# A helical minibinder against ribosomal protein uS10c

The surface covered by this binder, on small ribosomal subunit protein uS10c, ran from a helix across the edge of a β-sheet to the neighbouring loops. The binder, a 93-residue helical miniprotein, lay over it with its first and third helices.

Target sequence: MKIRLQIKAYDYRLMNQVCDKICSIVTLTNANLKGPVPLPTRRKIYCVLRSPHVNKDAREHFEIKTYKRLIDIQNSSLQTIDSLKQLNLPAGIDLCVNFI

Starting binder sequence: SFEEDARIFILAMEIAIQTAEKMVKFLGGDKKLEKALKKFEKKKRKYERKFERRMRRGGVSEKDKKKLRKMMKKVLKAAKKYEKLLEEKMARQ

Predicted starting complex, target first:
């Protein structure tokens, strides 16, 4: 059975940690791993209101990033999924599971 | 085997639901997200109950496999609906 994991997070460091843990578990349980593959991230740039007096330097861009990565798991077993369940993903991570 | 795949599916959906619960709390709650997640969880529980009931009766017939595959698609559709709403909420943060 092929499983596709799509991981979303606001925090790049947290994303890397989670991806590394998932990859380690998949490898240790003898499942085949493809990825992680970075997906297009959503970036929202906000321009705050400029004061007429300090127009040249008052403009700031605020960026909200959501990171996405894709991991495909082939030949997953109950052991692989059980180990992933025990991983206890931290808050701020979303794990979307699809079957292919 | 179908039975192994069904157990893998159930466990995978448990992981997805657990992370979704944490994510909804992290975002400070949202009625639409909570409702979609509850629907996702309800459909997953319905699949799980039917599968386990048939296993207790000595196995899953080919007719039961067809029904369970349809229910699996409904679980995945509910999960996708939740994920779509989550993406919209994350974009507004």
């Amino acid at each position: 059975m092929k499983i596709r994991l799509q991981i979303k997070a606001y925090d790049y460091r947290l994303m890397n940690q989670v991806c590394d843990k998932i990859c380690s578990i998949v490898t240790l349980t003898n499942a085949n791993l493809k990825g992680p593959v970075p997906l297009p991230t959503r970036r929202k740039i906000y321009c705050v209101l400029r004061s007429p007096h300090v127009n040249k330097d008052a403009r700031e861009h605020f960026e909200i990033k959501t990171y996405k990565r894709l991991i495909d798991i082939q030949n997953s077993s109950l052991q692989t999924i059980d180990s992933l369940k025990q991983l206890n993903l931290p808050a701020g991570i979303d794990l979307c599971v699809n079957f292919i | 085997s179908f039975e192994e795949d069904a157990r893998i599916f159930i466990l995978a959906m448990e992981i997805a639901i657990q992370t979704a619960e944490k994510m909804v709390k992290f975002l400070g709650g949202d009625k639409k997200l909570e409702k979609a997640l509850k629907k996702f969880e309800k459909k997953k529980r319905k699949y799980e109950r039917k599968f386990e009931r048939r296993m207790r009766r000595g196995g899953v017939s080919e007719k039961d496999k067809k029904k369970l595959r349809k229910m699996m698609k409904k679980v995945l559709k509910a999960a996708k609906k939740y994920e779509k709403l989550l993406e919209e909420k994350m974009a507004r943060q």

Binder helix 1 passed along the target's L78, I81, L84 and K85 and reached the loop bearing Y10. Helix 3 faced the target's strand residues D94, C96 and F99, together with K8 and K68. All structures and binding effects described here were computed, and none should be taken as an experimental result. Every mutation was made in the binder and compared with the current lead, the best design up to that point.

## Round 1: Y82K

Y82K, in helix 3, was predicted to be damaging. The tyrosine had only grazed the target's D94, and the lysine found no lasting partner despite its complementary charge. Nearby, binder E83 lost its salt bridge to the target's K8, so the cost may have been indirect. The starting design remained the lead.

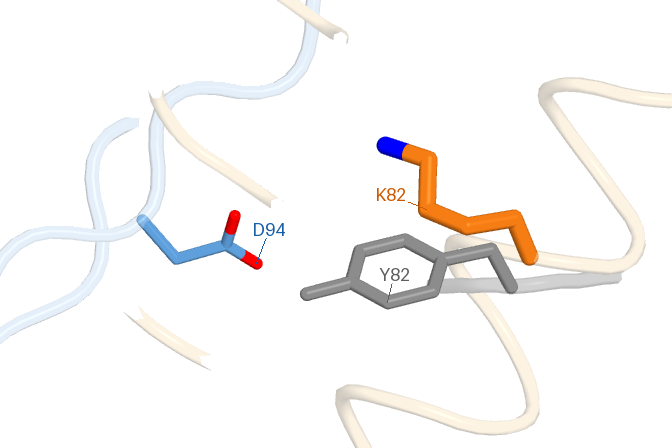
Y82K near the target's D94, with the old side chain in gray, the new one in orange and target residues in blue. In every panel, a dashed line is a polar contact in that particular model; the text counts only contacts that most of the models share.

## Round 2: Q93E

Q93E, at the binder's C-terminus, came out behind in the prediction. The glutamine had rested against the target's Y10, whereas the glutamate formed a backbone hydrogen bond with the target's Y46, as did binder R92. The tail had apparently shifted, and the new bonds did not seem to repay the lost ring contact.

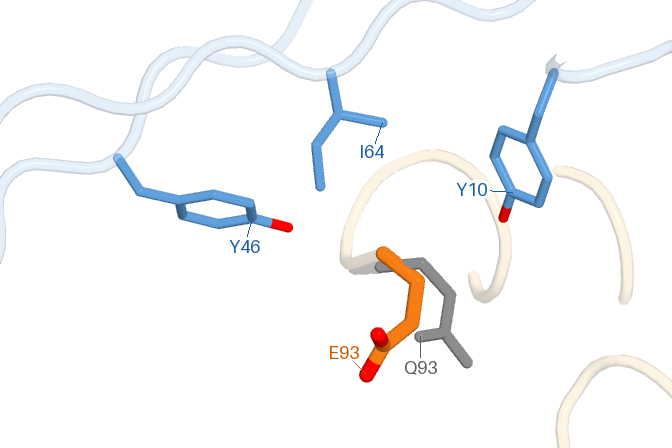
Q93E with the target's Y10, Y46 and I64.

## Round 3: L27N

With L27N, in helix 1, predicted binding was sharply reduced. The leucine had packed against the target's Y10, and the variant could not be placed reliably on the target. Asparagine is short and a poor helix former, so it may have failed to reach the ring or unsettled the helix.

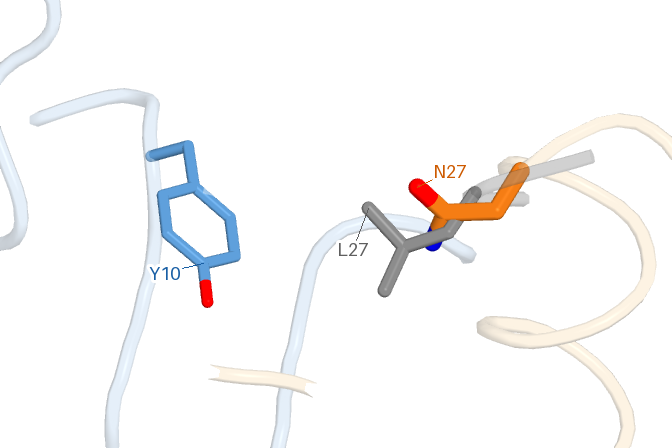
L27N beside the target's Y10.

## Round 4: E14T

E14T, also in helix 1, was expected to give a much weaker binder. The glutamate had formed a salt bridge with the target's K85, and no dependable complex emerged for the variant. Threonine lacks both the charge and the reach for that pairing, and its β-branch is unfavorable in a helix.

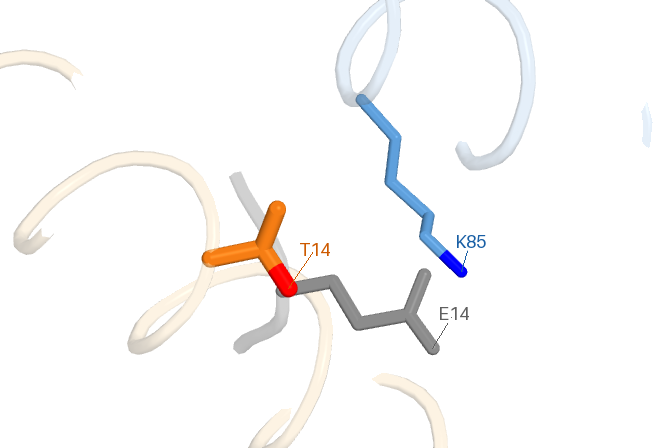
E14T beside the target's K85.

## Round 5: I8V and A12K

The helix 1 pair I8V and A12K was predicted to be highly damaging. Binder I8 had nestled among the target's M1, S77, L78 and I81, and binder A12 had lain against its F99. The variant had no well-defined binding mode. Valine may have underfilled its site, or lysine may have forced bulk and charge into a nonpolar one; the effects could not be separated.

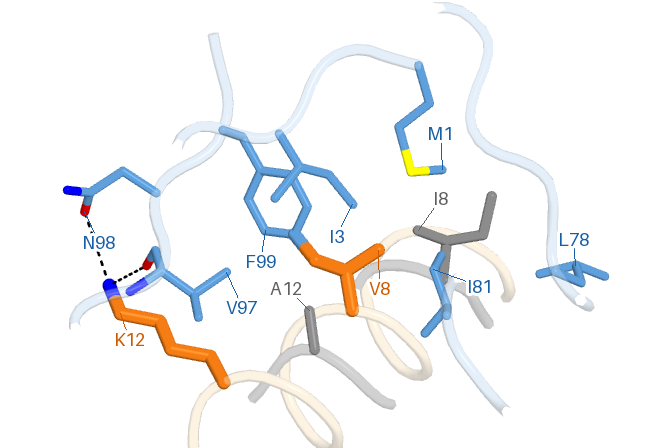
I8V and A12K among the target's M1, I3, L78, I81, V97, N98 and F99.

## Round 6: E87D

Predicted affinity increased with E87D, in helix 3. The glutamate had paired with the target's K8 and K68, while the aspartate in this model paired only with K8. The contacts therefore did not explain the gain, although a shorter acid has less flexibility to lose on binding. The variant became the current lead, and its later models showed the K68 bridge as well.

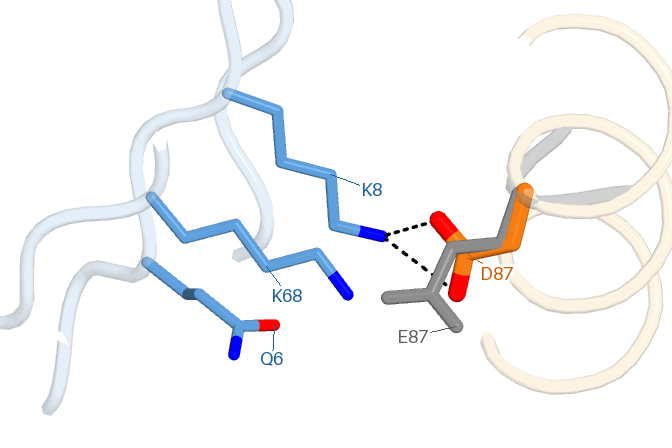
E87D with the target's Q6, K8 and K68.

## Round 7: T19S and L27Q

T19S and L27Q, both in helix 1, together came out ahead in the prediction. Binder T19 had packed on the target's D94 and L95; the serine stayed against D94 and hydrogen-bonded to the backbone of L95. Binder Q27 kept the leucine's packing on the target's Y10 and added a hydrogen bond, plausibly because glutamine reaches further than the asparagine of round 3. This round could not divide the credit, and both mutations were carried forward.

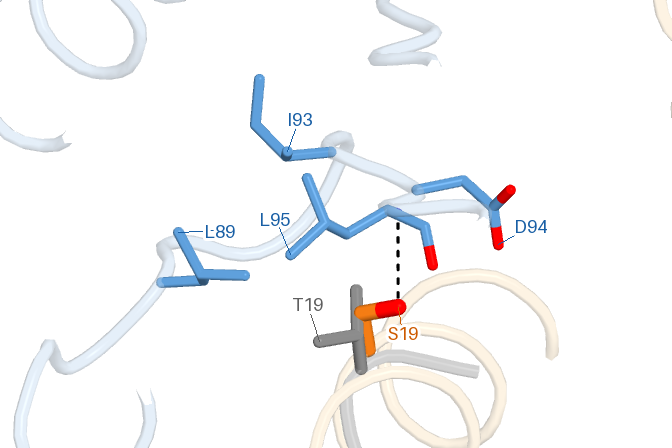
T19S with the target's L89, I93, D94 and L95.

## Round 8: D5Q and D87P

D5Q in helix 1, combined with D87P in helix 3, greatly reduced predicted binding. Binder D5 had touched the target's M1, and binder D87 had paired with its K8 and K68. The variant's position on the target was uncertain. Proline, which removes the charge and interrupts helical hydrogen bonding, was the likelier cause, but neither mutation was tested alone.

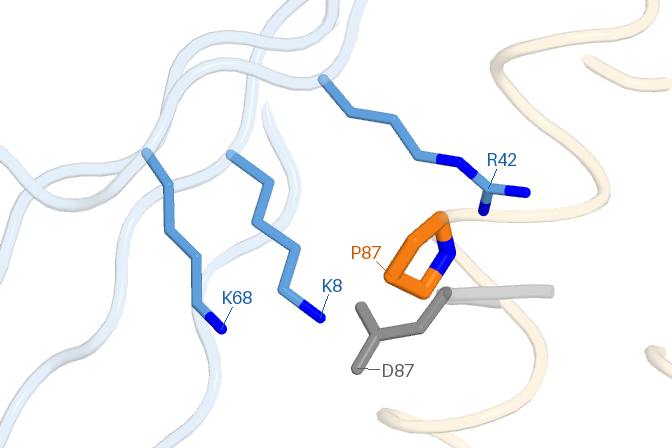
D87P with the target's K8, R42 and K68.

## Round 9: E83Q

E83Q, in helix 3, was expected to give a weaker binder. The glutamate had formed a salt bridge with the target's K8 while lying close to the like charge of its D94. Glutamine hydrogen-bonded to both and kept the packing on the target's C96, though binder L76 lost touch with F99 of the target. The ion pair was apparently worth more than relief from the repulsion.

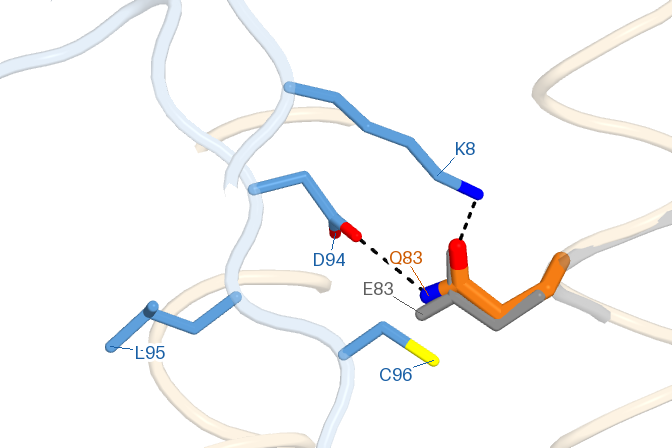
E83Q with the target's K8, D94, L95 and C96.

## Round 10: L11V and I15Q

Predicted affinity decreased steeply with L11V and I15Q, in helix 1. In the current lead, L11 covered the target's I81, D82 and K85, and I15 covered its L84 and K85. No trustworthy complex was obtained for the variant. A shorter side chain at one site and a polar one at the other probably eroded the hydrophobic packing between the helices, in unknown shares.

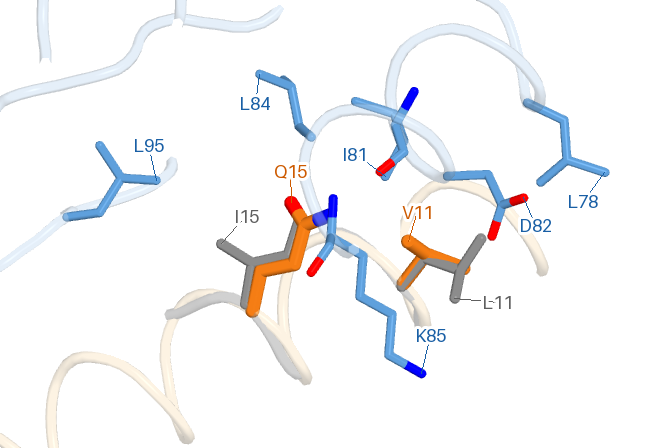
L11V and I15Q, laid onto the earlier design's pose, with the target's L78, I81, D82, L84, K85 and L95.

## Round 11: L11M

L11M was predicted to be tolerated. Methionine retained the leucine's contacts with the target's I81 and D82 but not with K85. Another long nonpolar side chain thus seemed adequate here, though it offered no gain, and the lead kept leucine.

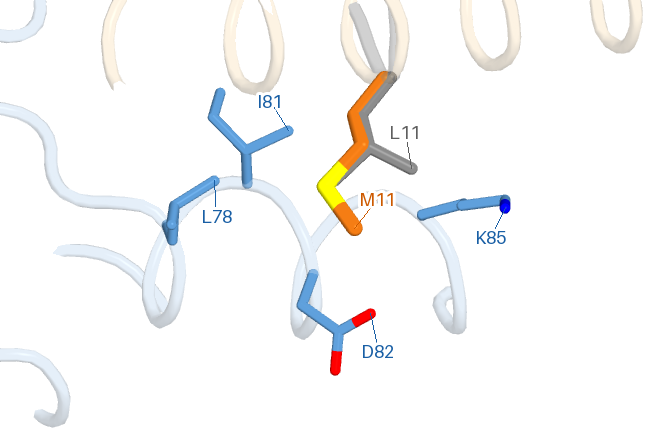
L11M with the target's L78, I81, D82 and K85.

## Round 12: E14Q and E83D

E14Q and E83D together came out behind in the prediction. Binder Q14 only brushed the target's K85, where the glutamate had made a salt bridge. Binder D83 lost the bridge to the target's K8 yet stayed near the like charge of D94. Either loss could have accounted for the decline.

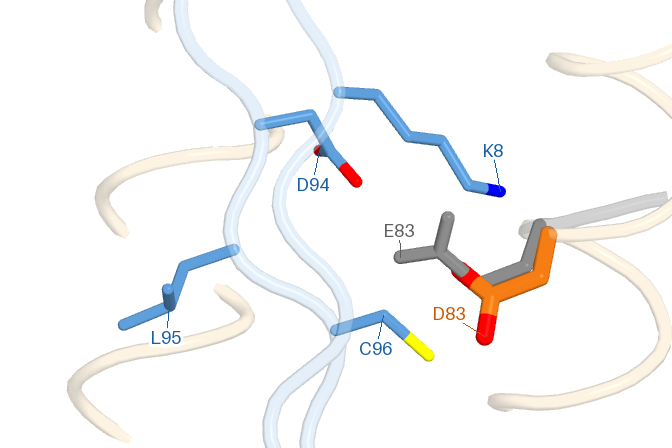
E83D with the target's K8, D94, L95 and C96.

## Round 13: D87E

D87E, which restored the starting residue, reduced predicted binding. Both acids paired with the target's K8 and K68, but with glutamate, binder M23 and Q27 no longer packed on the target's Y10. The result agreed with round 6 in favoring aspartate, perhaps because side-chain length affected how the binder sat.

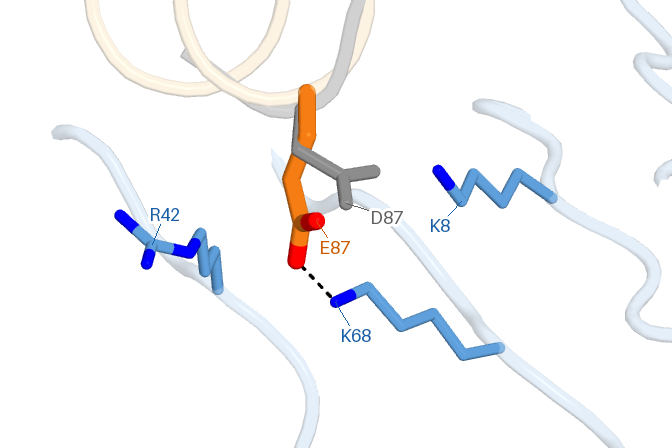
D87E with the target's K8, R42 and K68.

## Round 14: A79Q

A79Q, in helix 3, was predicted to be advantageous. The alanine had made no lasting contact, whereas glutamine packed on the target's C96 and hydrogen-bonded to the backbone of its V97. Binder M72 also came to rest on the target's F99. A strand at the edge of a sheet offers unpaired backbone groups, and the long amide seemed well suited to reach one. This variant became the current lead.

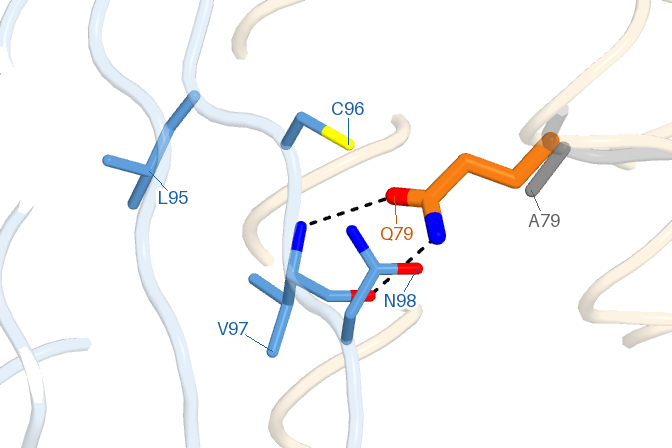
A79Q along the target's L95, C96, V97 and N98.

## Round 15: Q27L

Predicted binding was essentially unchanged by Q27L. A hydrogen bond to the target's Y10 gave way to nonpolar packing on the same residue, and the lead kept glutamine. The near equivalence suggested that T19S had supplied the gain in round 7, although the background had since changed.

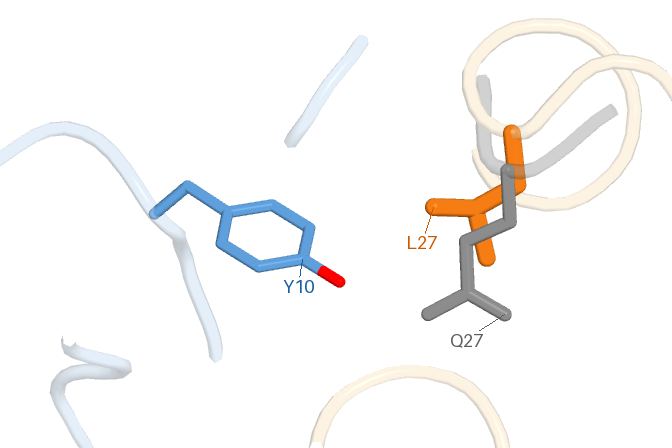
Q27L beside the target's Y10.

## Round 16: K89R

K89R, in helix 3, left predicted affinity about the same. Neither side chain engaged the target steadily, so little was at stake in exchanging one positive residue for another. The mutation was not retained.

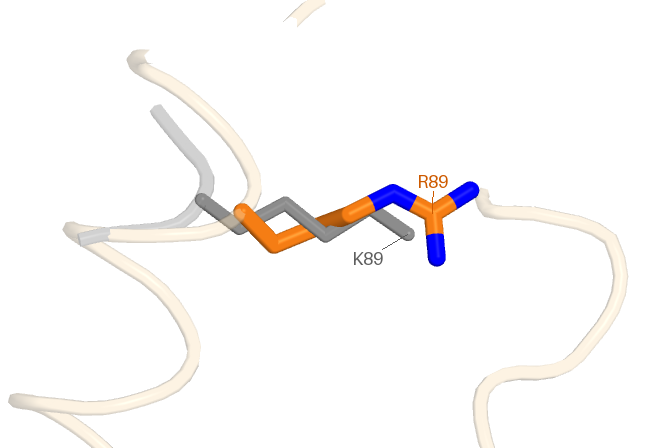
K89R, with no target residue close enough to be drawn.

## Round 17: A91D

A91D, in the binder's C-terminal loop, was tolerated in the prediction. The alanine had scarcely met the target's R42 and K44; aspartate made a salt bridge with R42 and a backbone hydrogen bond with K44. Elsewhere, binder K22 lost its hydrogen bond to the target's N88. That loss, or the modest value of an ion pair on a mobile tail, may explain why nothing was gained. The lead kept alanine.

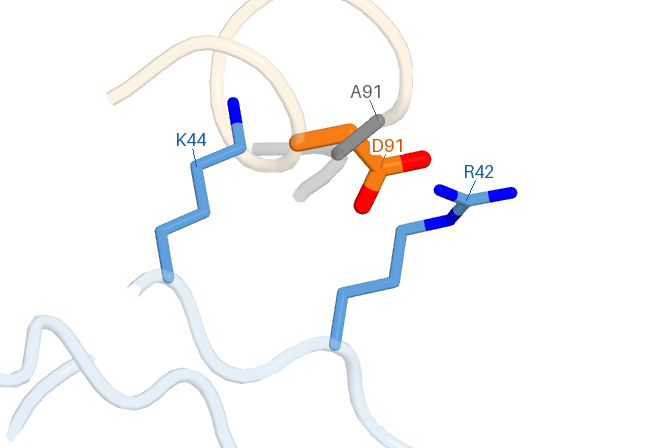
A91D with the target's R42 and K44.

## Round 18: F9L and M23S

F9L and M23S, in helix 1, were expected to give a far weaker binder. At binder position 9, leucine kept the contact with the target's F99 and added M1. Binder M23 had spread across the target's Y10, G92, I93 and D94, whereas serine only hydrogen-bonded to D94. The loss of that broad packing was the more plausible cause, but F9L could not be excluded.

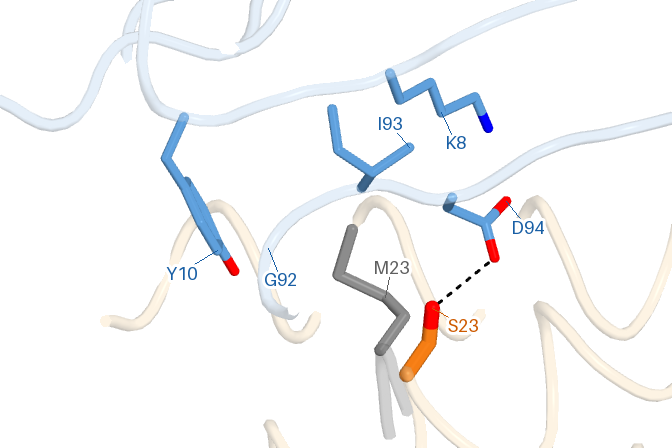
M23S with the target's K8, Y10, G92, I93 and D94.

## Round 19: E83D and D87K

E83D with D87K, both in helix 3, came out far behind in the prediction. This time binder D83 kept a salt bridge with the target's K8. Binder K87, however, gave up the aspartate's pairing with the target's K8 and K68 and brought a positive charge close to R42 and K68. Repulsion probably dominated, though the shorter acid at 83 may have contributed.

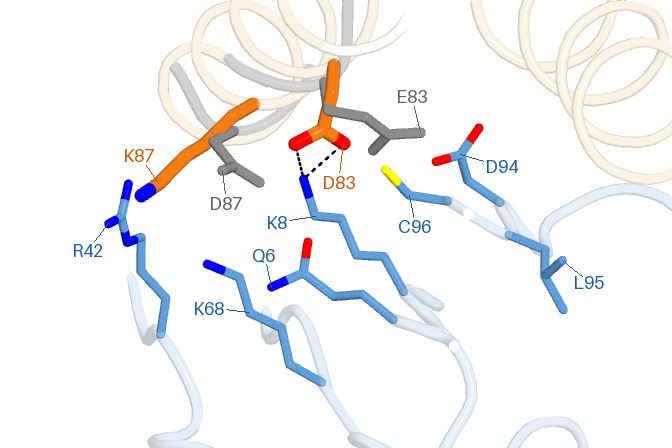
E83D and D87K with the target's Q6, K8, R42, K68, D94, L95 and C96.

## The resulting design

The best design was the lead from round 14, carrying T19S, L27Q, A79Q and E87D. Its interface was modelled with confidence, and it was predicted to bind far better than the starting design.

Final binder sequence: SFEEDARIFILAMEIAIQSAEKMVKFQGGDKKLEKALKKFEKKKRKYERKFERRMRRGGVSEKDKKKLRKMMKKVLKAQKKYEKLLDEKMARQ

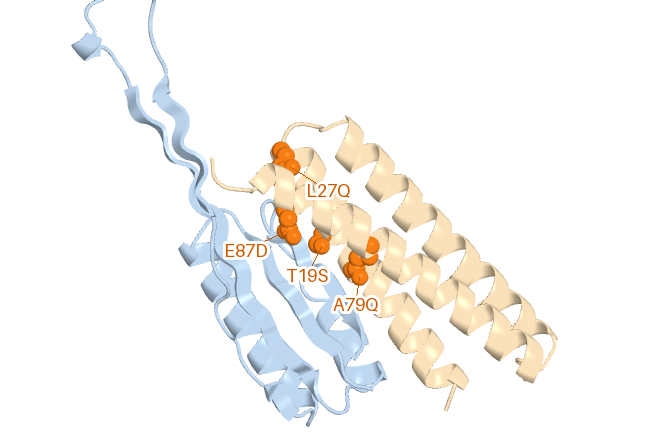
The final complex, with the target in pale blue, the binder in pale orange and the side chains that differ from the start as orange spheres.

## What the target asks of a binder

The predictions favored a nonpolar face on binder helix 1: I8, L11 and I15 against the target's helix, F9 and a small A12 by its F99, and M23 across its Y10 and G92 to D94. Shrinking these residues or making them polar was disfavored, although that evidence came from paired mutations. Methionine could replace L11, and either leucine or glutamine suited position 27, where asparagine did not.

Along the target's strand edge, the predictions favored side chains able to hydrogen-bond to backbone: glutamine at binder position 79 for V97 and, less directly established, serine at 19 for L95.

The target's lysines called for acids of suitable length, with binder E14 facing K85, E83 facing K8, and D87 facing K8 and K68. The changes to avoid were those that removed or reversed these charges, put proline in helix 3 or replaced binder Y82 with lysine. Adding acids to the binder's tail brought no predicted benefit, even where a new salt bridge formed.